Mutational analysis of a minibinder against a bulb-type lectin domain

The target is a bulb-type lectin domain-containing protein from Polyangiaceae.

Target sequence: MRQTLCFAIAAAGLMSFASIAEAKDRLGPDEVLNKGDSLTSNNGVYSLVCQQDGNLVLYIKGGSRALWASRTDGKAITGCIMQGDGNLVLYAYSGRAVWATGTHGHPGAYLVVQDDGNVVIYSLEGKALWATGTHH

Starting minibinder sequence: DEGWFELPGLSAEQEAKMMQTMLKILDQWIAQETDPEKKQQLENFRQRIERRQRQNPYYAEYLQQ

This is the structural model for those sequences.
Amino acid sequence: MRQTLCFAIAAAGLMSFASIAEAKDRLGPDEVLNKGDSLTSNNGVYSLVCQQDGNLVLYIKGGSRALWASRTDGKAITGCIMQGDGNLVLYAYSGRAVWATGTHGHPGAYLVVQDDGNVVIYSLEGKALWATGTHH
Amino acid sequence: DEGWFELPGLSAEQEAKMMQTMLKILDQWIAQETDPEKKQQLENFRQRIERRQRQNPYYAEYLQQ
Repeated sequence: MRQTLCFAIAAAGLMSFASIAEAKDRLGPDEVLNKGDSLTSNNGVYSLVCQQDGNLVLYIKGGSRALWASRTDGKAITGCIMQGDGNLVLYAYSGRAVWATGTHGHPGAYLVVQDDGNVVIYSLEGKALWATGTHH
Repeated sequence: DEGWFELPGLSAEQEAKMMQTMLKILDQWIAQETDPEKKQQLENFRQRIERRQRQNPYYAEYLQQ
């Protein structure tokens, strides 16, 4: 059986676990969430997944139930990018935006998966620009 | 290009940084892509970003070093 060794090593080693313990709950300006990767709230309950099928999906309890989706499944996307202009964008291979939050014009904005289950884009000043509206 | 979101509100330096980051991301996507047609599409996408970056006075000045 082939192991996903990075996680197995993380369970055995503090340095590897420290990389995962910095659990990425957010995307800063110019950061990418590659296909297959996720952001996880600090409490571990909520995950926003940039899926291989082209959908961006917020799950509860590590993928047990979908709370929100971009509804872009079946689109061939390249990845999910928190752009430095404040827009969160899913690009097609052509360079067209398949889906976006439309939050351009806010340099320094960042995306957070929150412990209350909401996913929010905040301006550099801390103002909510966009949200999934999935808080509990 | 149609459907491409513009980069309003950034200084030339901020735009150059964002485009440089996008080029790095595209390099990774190109390297991982195994479908020749999709790989070519990514290379075309990268070329558009690179051309735009070369027209940025901050980045163009830097590239000639």

All structures and effects described here are computed predictions, and none has been confirmed by experiment.

The first mutant, P8R+I49V, has higher predicted affinity than the starting binder. Binder loop residue Pro8 rests against target His104, and Arg8 keeps that contact while adding a backbone hydrogen bond to target Asp85, plausibly through the amide hydrogen that proline lacks. Binder Phe5 also gains a backbone pairing with target Gly95, while binder Met18 leaves target Gln83. Position 49, in the second helix, makes no lasting contact as either residue, but the two effects cannot be separated. Both mutations enter the parent sequence, the best design so far.

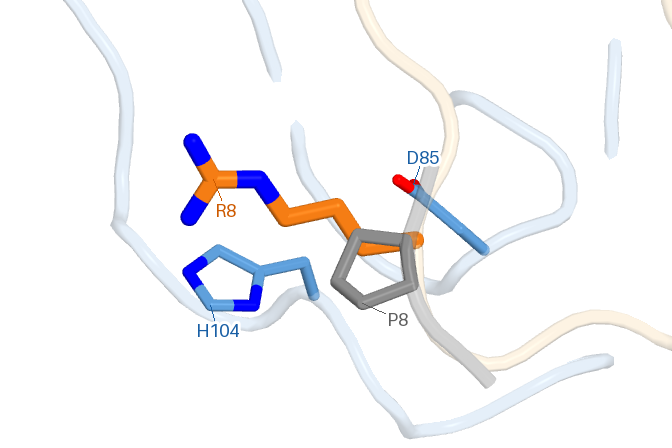
P8R beside target Asp85 and His104, with the old side chain in gray, the new one in orange and target residues in blue. Only one of the repeated predictions is pictured each time, with dashes for its possible hydrogen bonds; some don't hold up in repeat predictions, and the text doesn't count them.

L10K+Q14M leaves predicted affinity about the same. Binder loop residue Leu10 lies against target Asp85 and Pro107, whereas Lys10 keeps only Pro107 and forms no salt bridge with the aspartate. In the first helix, binder Met14 settles against the same proline, which Gln14 only grazed. The loss and gain may offset each other, and neither mutation is kept.

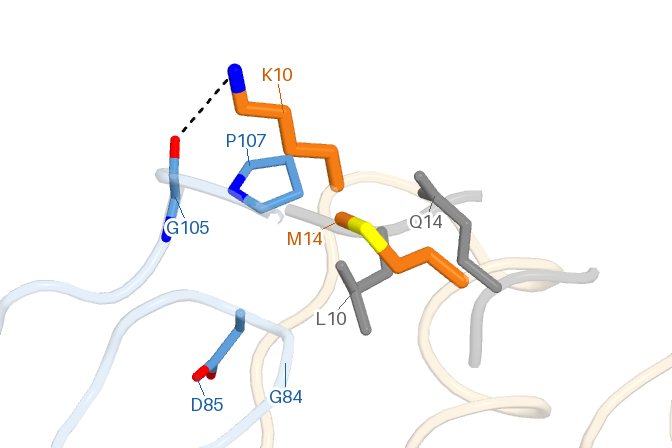
L10K+Q14M with target Gly84, Asp85, Gly105 and Pro107.

D1H is expected to help and joins the parent sequence. At the binder's N-terminus, Asp1 makes only glancing contact with target Ala97, and His1 has no persistent partner. The mutation removes a negative charge, but the contacts do not explain the gain.

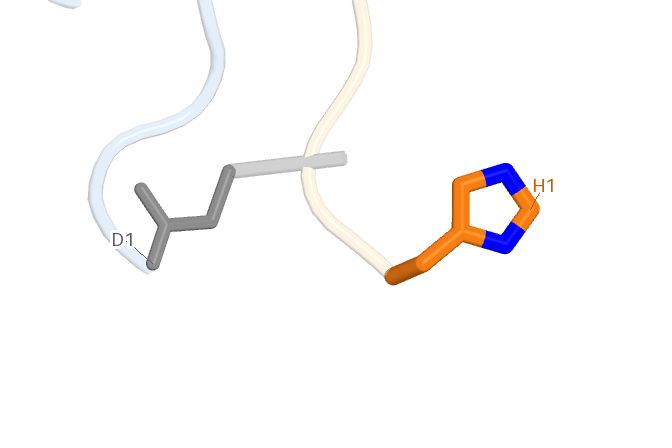
D1H, with no target residue close enough to be drawn.

With E6R, predicted affinity is higher, and the mutation is carried forward. Both Glu6 and Arg6 hydrogen bond to target Gln83 through the backbone of the binder's loop, and the new contact appears elsewhere, between binder Glu2 and target Ala97. A positive side chain may suit a loop that runs past target Asp85 better than a negative one, although no salt bridge is seen.

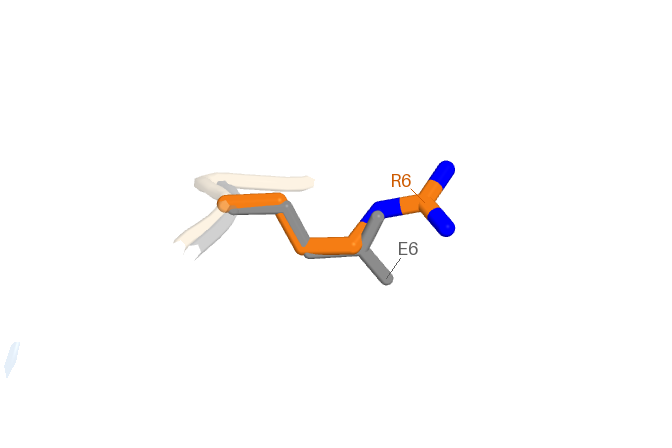
E6R, with no target residue within drawing distance.

W4R+M18G is expected to make little difference and is not retained. Binder loop residue Trp4 lies over target Gly95 and Arg96. Its replacement hydrogen bonds to the backbone of target Ser94 and still contacts Arg96, at the price of bringing two positive charges together. In the first helix, binder Met18 contacts target Asp30 and Gly84, while Gly18 only brushes Asp30. Binder Phe5 and Arg48 gain contacts with target Gln83 and Ser94, respectively, and binder Glu2 loses target Ala97, so the result may reflect compensating changes.

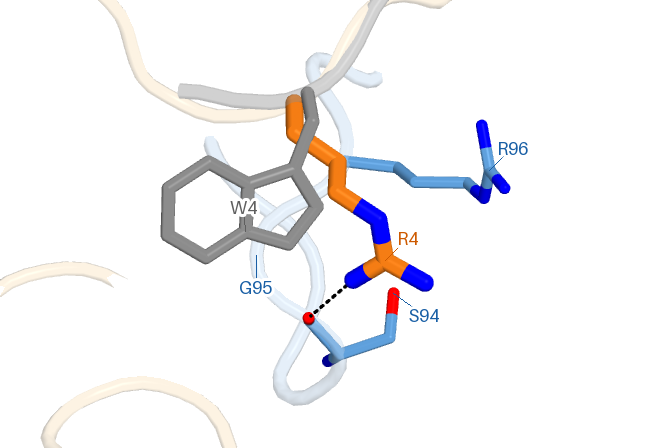
W4R with target Ser94, Gly95 and Arg96.

W4F gives much lower predicted affinity and is discarded. Binder Phe4 does not maintain the tryptophan's contacts with target Gly95 and Arg96, and the binder shifts on the target. The backbone hydrogen bonds from binder Gly3 and Phe5 to target Ala97 and Gly95 disappear, as does the contact of binder Glu2 with Ala97. Since arginine was tolerated alongside M18G, position 4 may need reach or a hydrogen bond donor, which tryptophan and arginine both offer, more than it needs an aromatic ring.

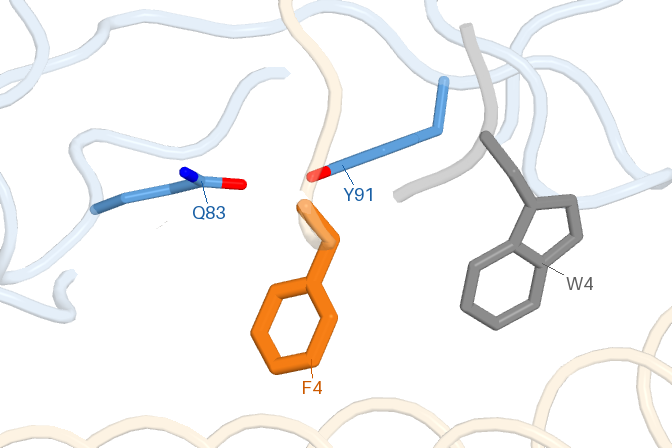
W4F with target Gln83 and Tyr91.

Predicted affinity is essentially unchanged by E2D. Binder loop residue Glu2 touches target Ala97 and Ala100, whereas the shorter Asp2 instead makes a backbone hydrogen bond to target Arg96. The charge is conserved and the exchange appears even, so the parent sequence keeps Glu2.

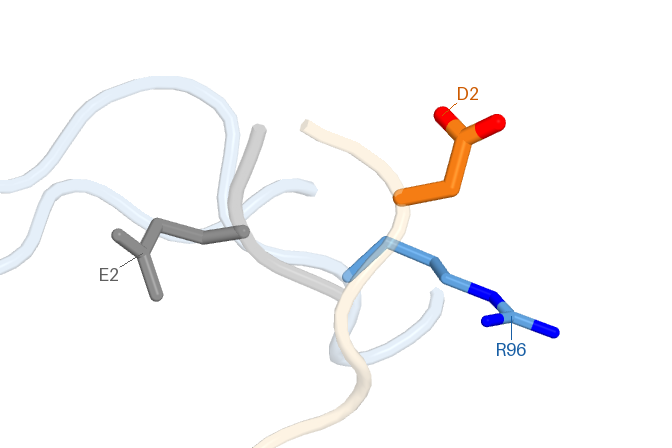
E2D with target Arg96.

The mutant G3R+R6K+L10I+E33R is expected to hurt and is set aside. All four positions lie in binder loops. Arg3 loses the backbone pairing with target Ala97, Lys6 loses the bond to target Gln83, and the intervening Phe5 releases target Tyr91 and Gly95. Binder Ile10 preserves the leucine's contacts, and binder Arg33 keeps the hydrogen bond to target Tyr93 while also leaning against it. Added contacts from the first helix do not make up the difference. Detachment of the N-terminal loop is a likely cause, though no single mutation can be blamed.

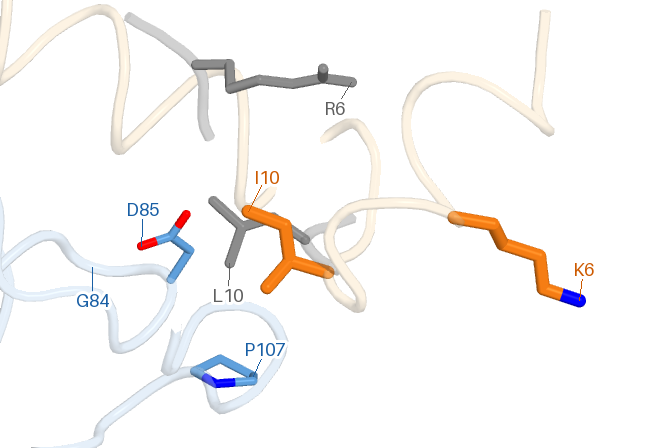
L10I and R6K with target Gly84, Asp85 and Pro107.

R6M is expected to hurt badly, and Arg6 stays. Binder Met6 loses the backbone hydrogen bond to target Gln83 and only skims target Asp85 and His104. Its neighbors loosen too, with binder Leu7 leaving Gln83 and binder Arg8 losing its bond to Asp85, although the helices gain some contacts. Because both glutamate and arginine supported the bond at position 6, positive charge is not required for it. A hydrophobic side chain here may favor a different loop conformation.

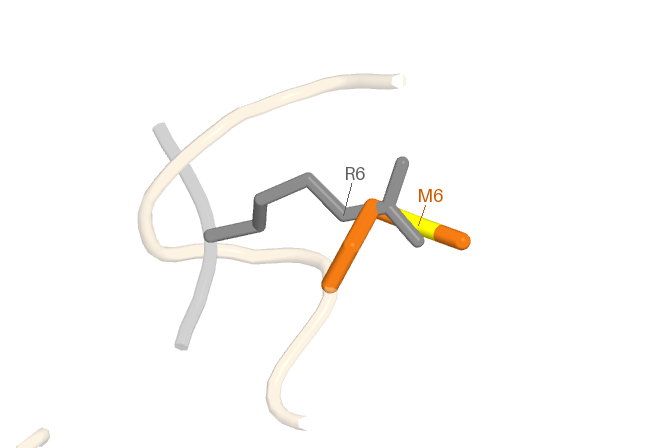
R6M, with no target residue near enough to appear.

Predicted affinity is far lower for L7M+L10I+M18W+L42A, which is not kept. Binder Met7 still lies against target Gln83 and Asp85, and binder Ile10 and Trp18 likewise keep their predecessors' partners. The visible loss is in the second helix, where binder Leu42 contacts target Thr78 and Tyr93 but Ala42 scarcely reaches the tyrosine, against which binder Glu33 now rests. Lost hydrophobic packing is a reasonable explanation, although the other three mutations may contribute.

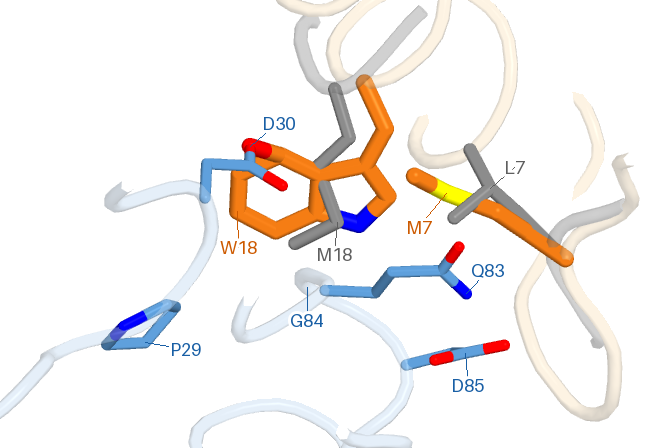
M18W and L7M with target Pro29, Asp30, Gln83, Gly84 and Asp85.

K38R+E61K lowers predicted affinity and leaves the parent sequence unchanged. In the second helix, binder Arg38 retains the lysine's contact with target Tyr93 but places its charge near target Lys35. Position 61, in the third helix, does not engage the target before or after. Binder Trp4 also moves from target Gly95 to Tyr91, and binder Gly3 loses its pairing with target Ala97. Either repulsion or the rearranged loop could contribute.

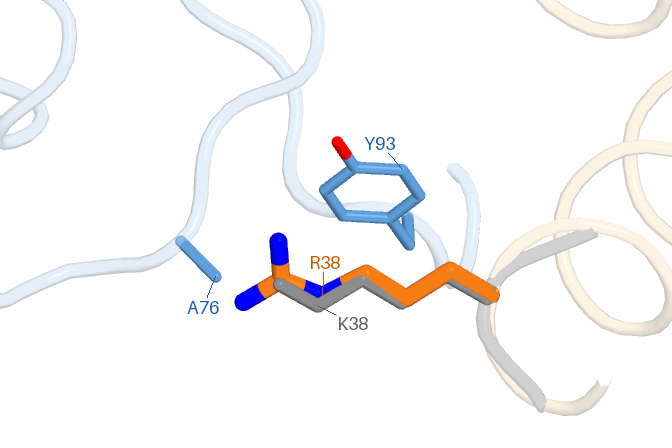
K38R with target Ala76 and Tyr93.

For E2Q+R6P+K38R+F45A, predicted affinity is much lower, and the mutant is dropped. Binder Phe45, in the second helix, covers target Tyr91, Ser94 and Gly95, and Ala45 reaches none of them. Binder Pro6, lacking an amide hydrogen, loses the bond to target Gln83, while binder Gln2 disengages and Arg38 again approaches target Lys35. The binder changes position, and its Gly3 and Phe5 backbone pairings break. The loss probably reflects damage to both the loop and the helical packing.

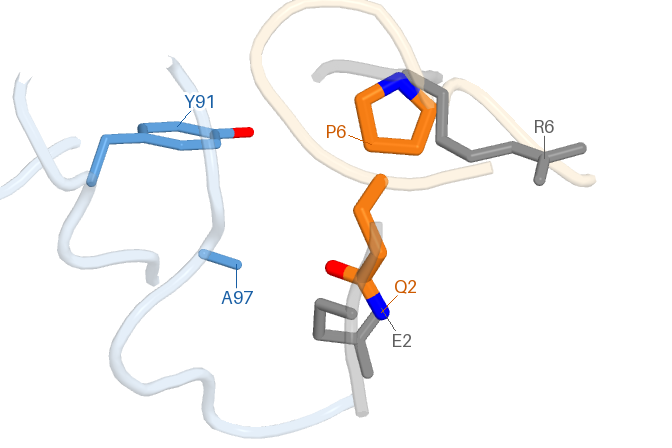
E2Q and R6P with target Tyr91 and Ala97.

L42F is expected to hurt substantially and is not adopted. Binder Phe42 touches target Thr78 and Tyr93 just as Leu42 does, but the hydrogen bond from binder Glu33 to Tyr93 is lost. The larger, rigid ring may crowd the side chains gathered around this tyrosine, so keeping the same partners need not mean keeping the same fit.

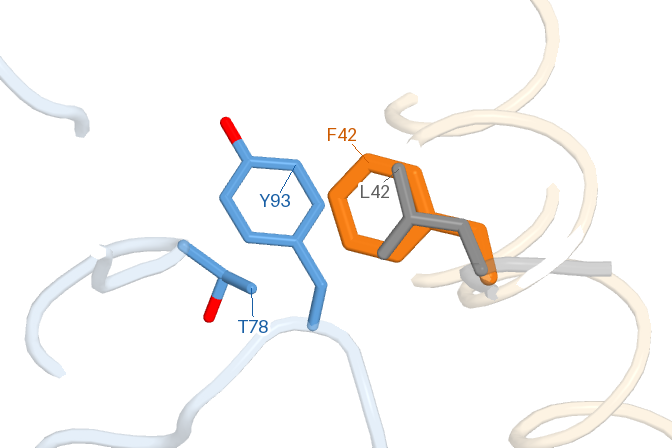
L42F with target Thr78 and Tyr93.

E2D+M18G+T21A+K38R has higher predicted affinity and becomes the parent sequence. Binder Asp2 gives up target Ala97 and Ala100 for a marginal contact with Arg96, and binder Gly18 loses most of the methionine's packing. In the first helix, Ala21 keeps the threonine's contact with target Asp30, while binder Arg38 sits on target Tyr93, close to Lys35. These contacts do not account for the gain. T21A is the only mutation not seen earlier, but it is not tested alone and cannot be given the credit. The result does suggest that the like charge near position 38 is tolerable.

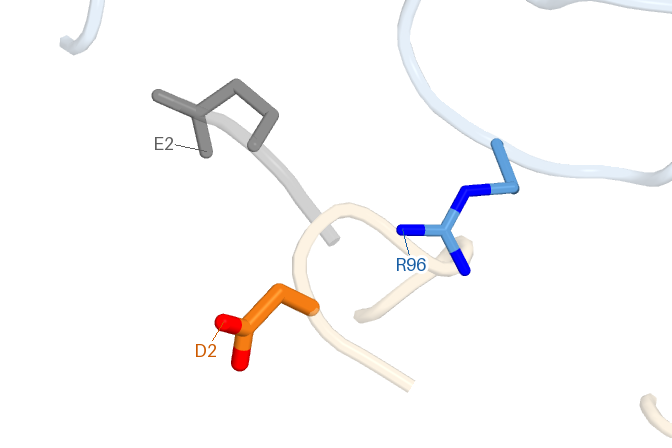
E2D with target Arg96.

The reversion H1D is expected to be roughly neutral, so His1 remains. Binder His1 has no stable partner, and Asp1 regains only a faint contact with target Ala97. The earlier benefit of histidine therefore seems to depend on the surrounding sequence.

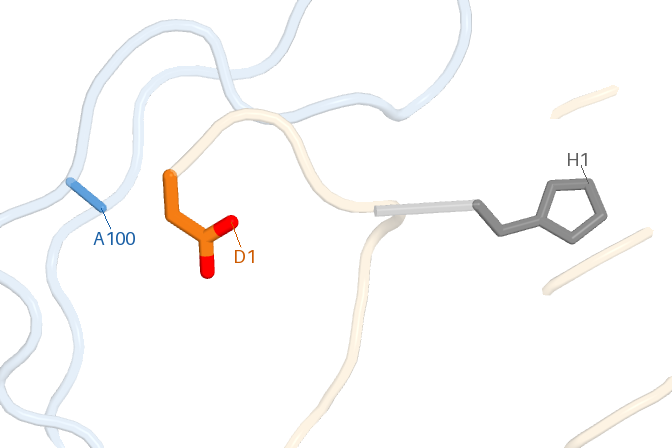
H1D with target Ala100.

E50L has no appreciable effect on predicted affinity and is not kept. Neither Glu50 nor Leu50, in the binder's second helix, holds a contact with the target, so the added hydrophobic surface appears to have nothing at the interface to cover.

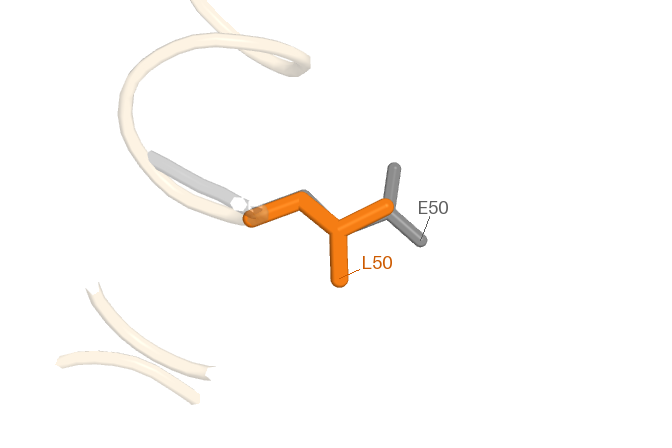
E50L, with no target residue close enough to be drawn.

With A60E, predicted affinity stays about level, and the parent sequence retains Ala60. This position in the binder's third helix has no regular target partner as either residue, which probably explains why the new charge matters little.

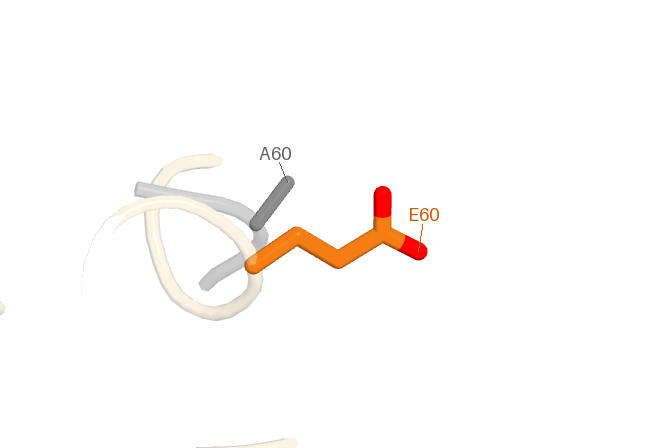
A60E, with no target residue within drawing distance.

L42F, made in the current parent sequence, gives far lower predicted affinity and is rejected. Binder Leu42 here contacts only target Tyr93, and Phe42 adds Thr78. However, binder Trp4 comes away from target Ser94 and Gly95, and binder Arg8 loses a hydrogen bond to target His104. A large penalty in two backgrounds suggests that extra bulk at position 42 disturbs how the rest of the binder sits.

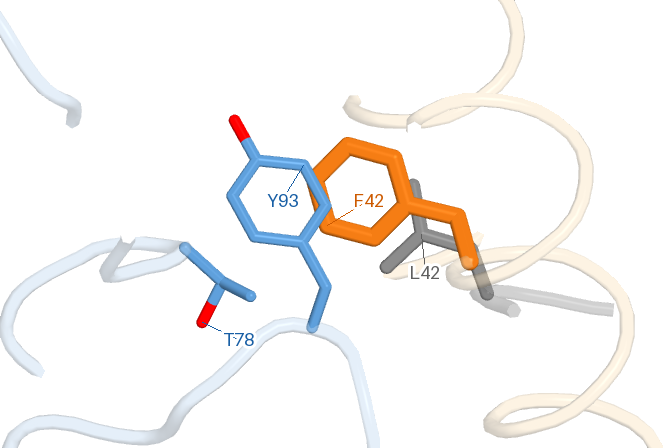
L42F with target Thr78 and Tyr93.

The best design overall is D1H+E2D+E6R+P8R+M18G+T21A+K38R+I49V. Its predicted affinity is much higher than that of the starting binder, and its interface is modelled with confidence.

Final sequence: HDGWFRLRGLSAEQEAKGMQAMLKILDQWIAQETDPERKQQLENFRQRVERRQRQNPYYAEYLQQ

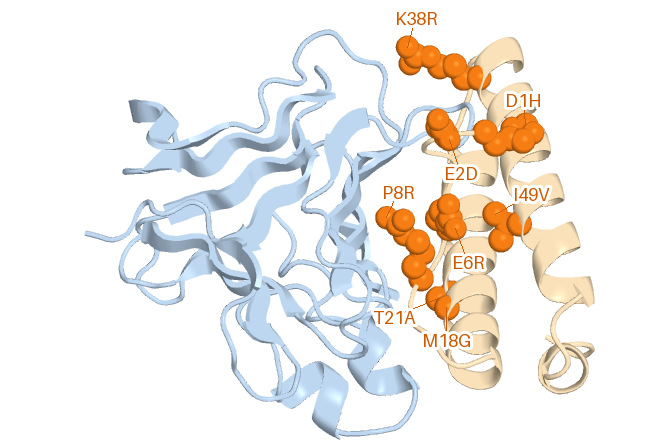
The final complex, with the target in pale blue, the binder in pale orange and side chains that differ from the start as orange spheres.

The predictions favor a binder whose N-terminal loop lies along the target and is held by backbone hydrogen bonds. Binder Gly3 and Phe5 pair with target Ala97 and Gly95, binder Arg6 bonds to target Gln83, and binder Arg8 bonds to target Asp85 and Gly105 while also engaging His104. Arginine is the preferred residue among those tried at position 6, and it is part of a favorable pair of mutations at position 8. Position 4 appears to need a long side chain such as tryptophan that reaches target Arg96, while binder Leu7 and Leu10 supply nonpolar packing around target Asp85 and Pro107.

In and around the helices, the favored design places hydrophobic binder Met22, Ile25 and Trp29 on the target strands bearing Val32, Thr78 and Ile81, although these binder positions were not varied. Binder Phe45 covers target Tyr91, and binder Glu33, Arg38, Gln41 and a medium-sized aliphatic Leu42 surround target Tyr93. Small residues are acceptable at binder positions 18 and 21, and the mutations at 50 and 60 offer no predicted benefit. The clearest things to avoid are phenylalanine at position 4 or 42 and methionine at 6. On the weaker evidence of combined mutants, the predictions also disfavor arginine at 3, lysine or proline at 6, and alanine at 42 or 45.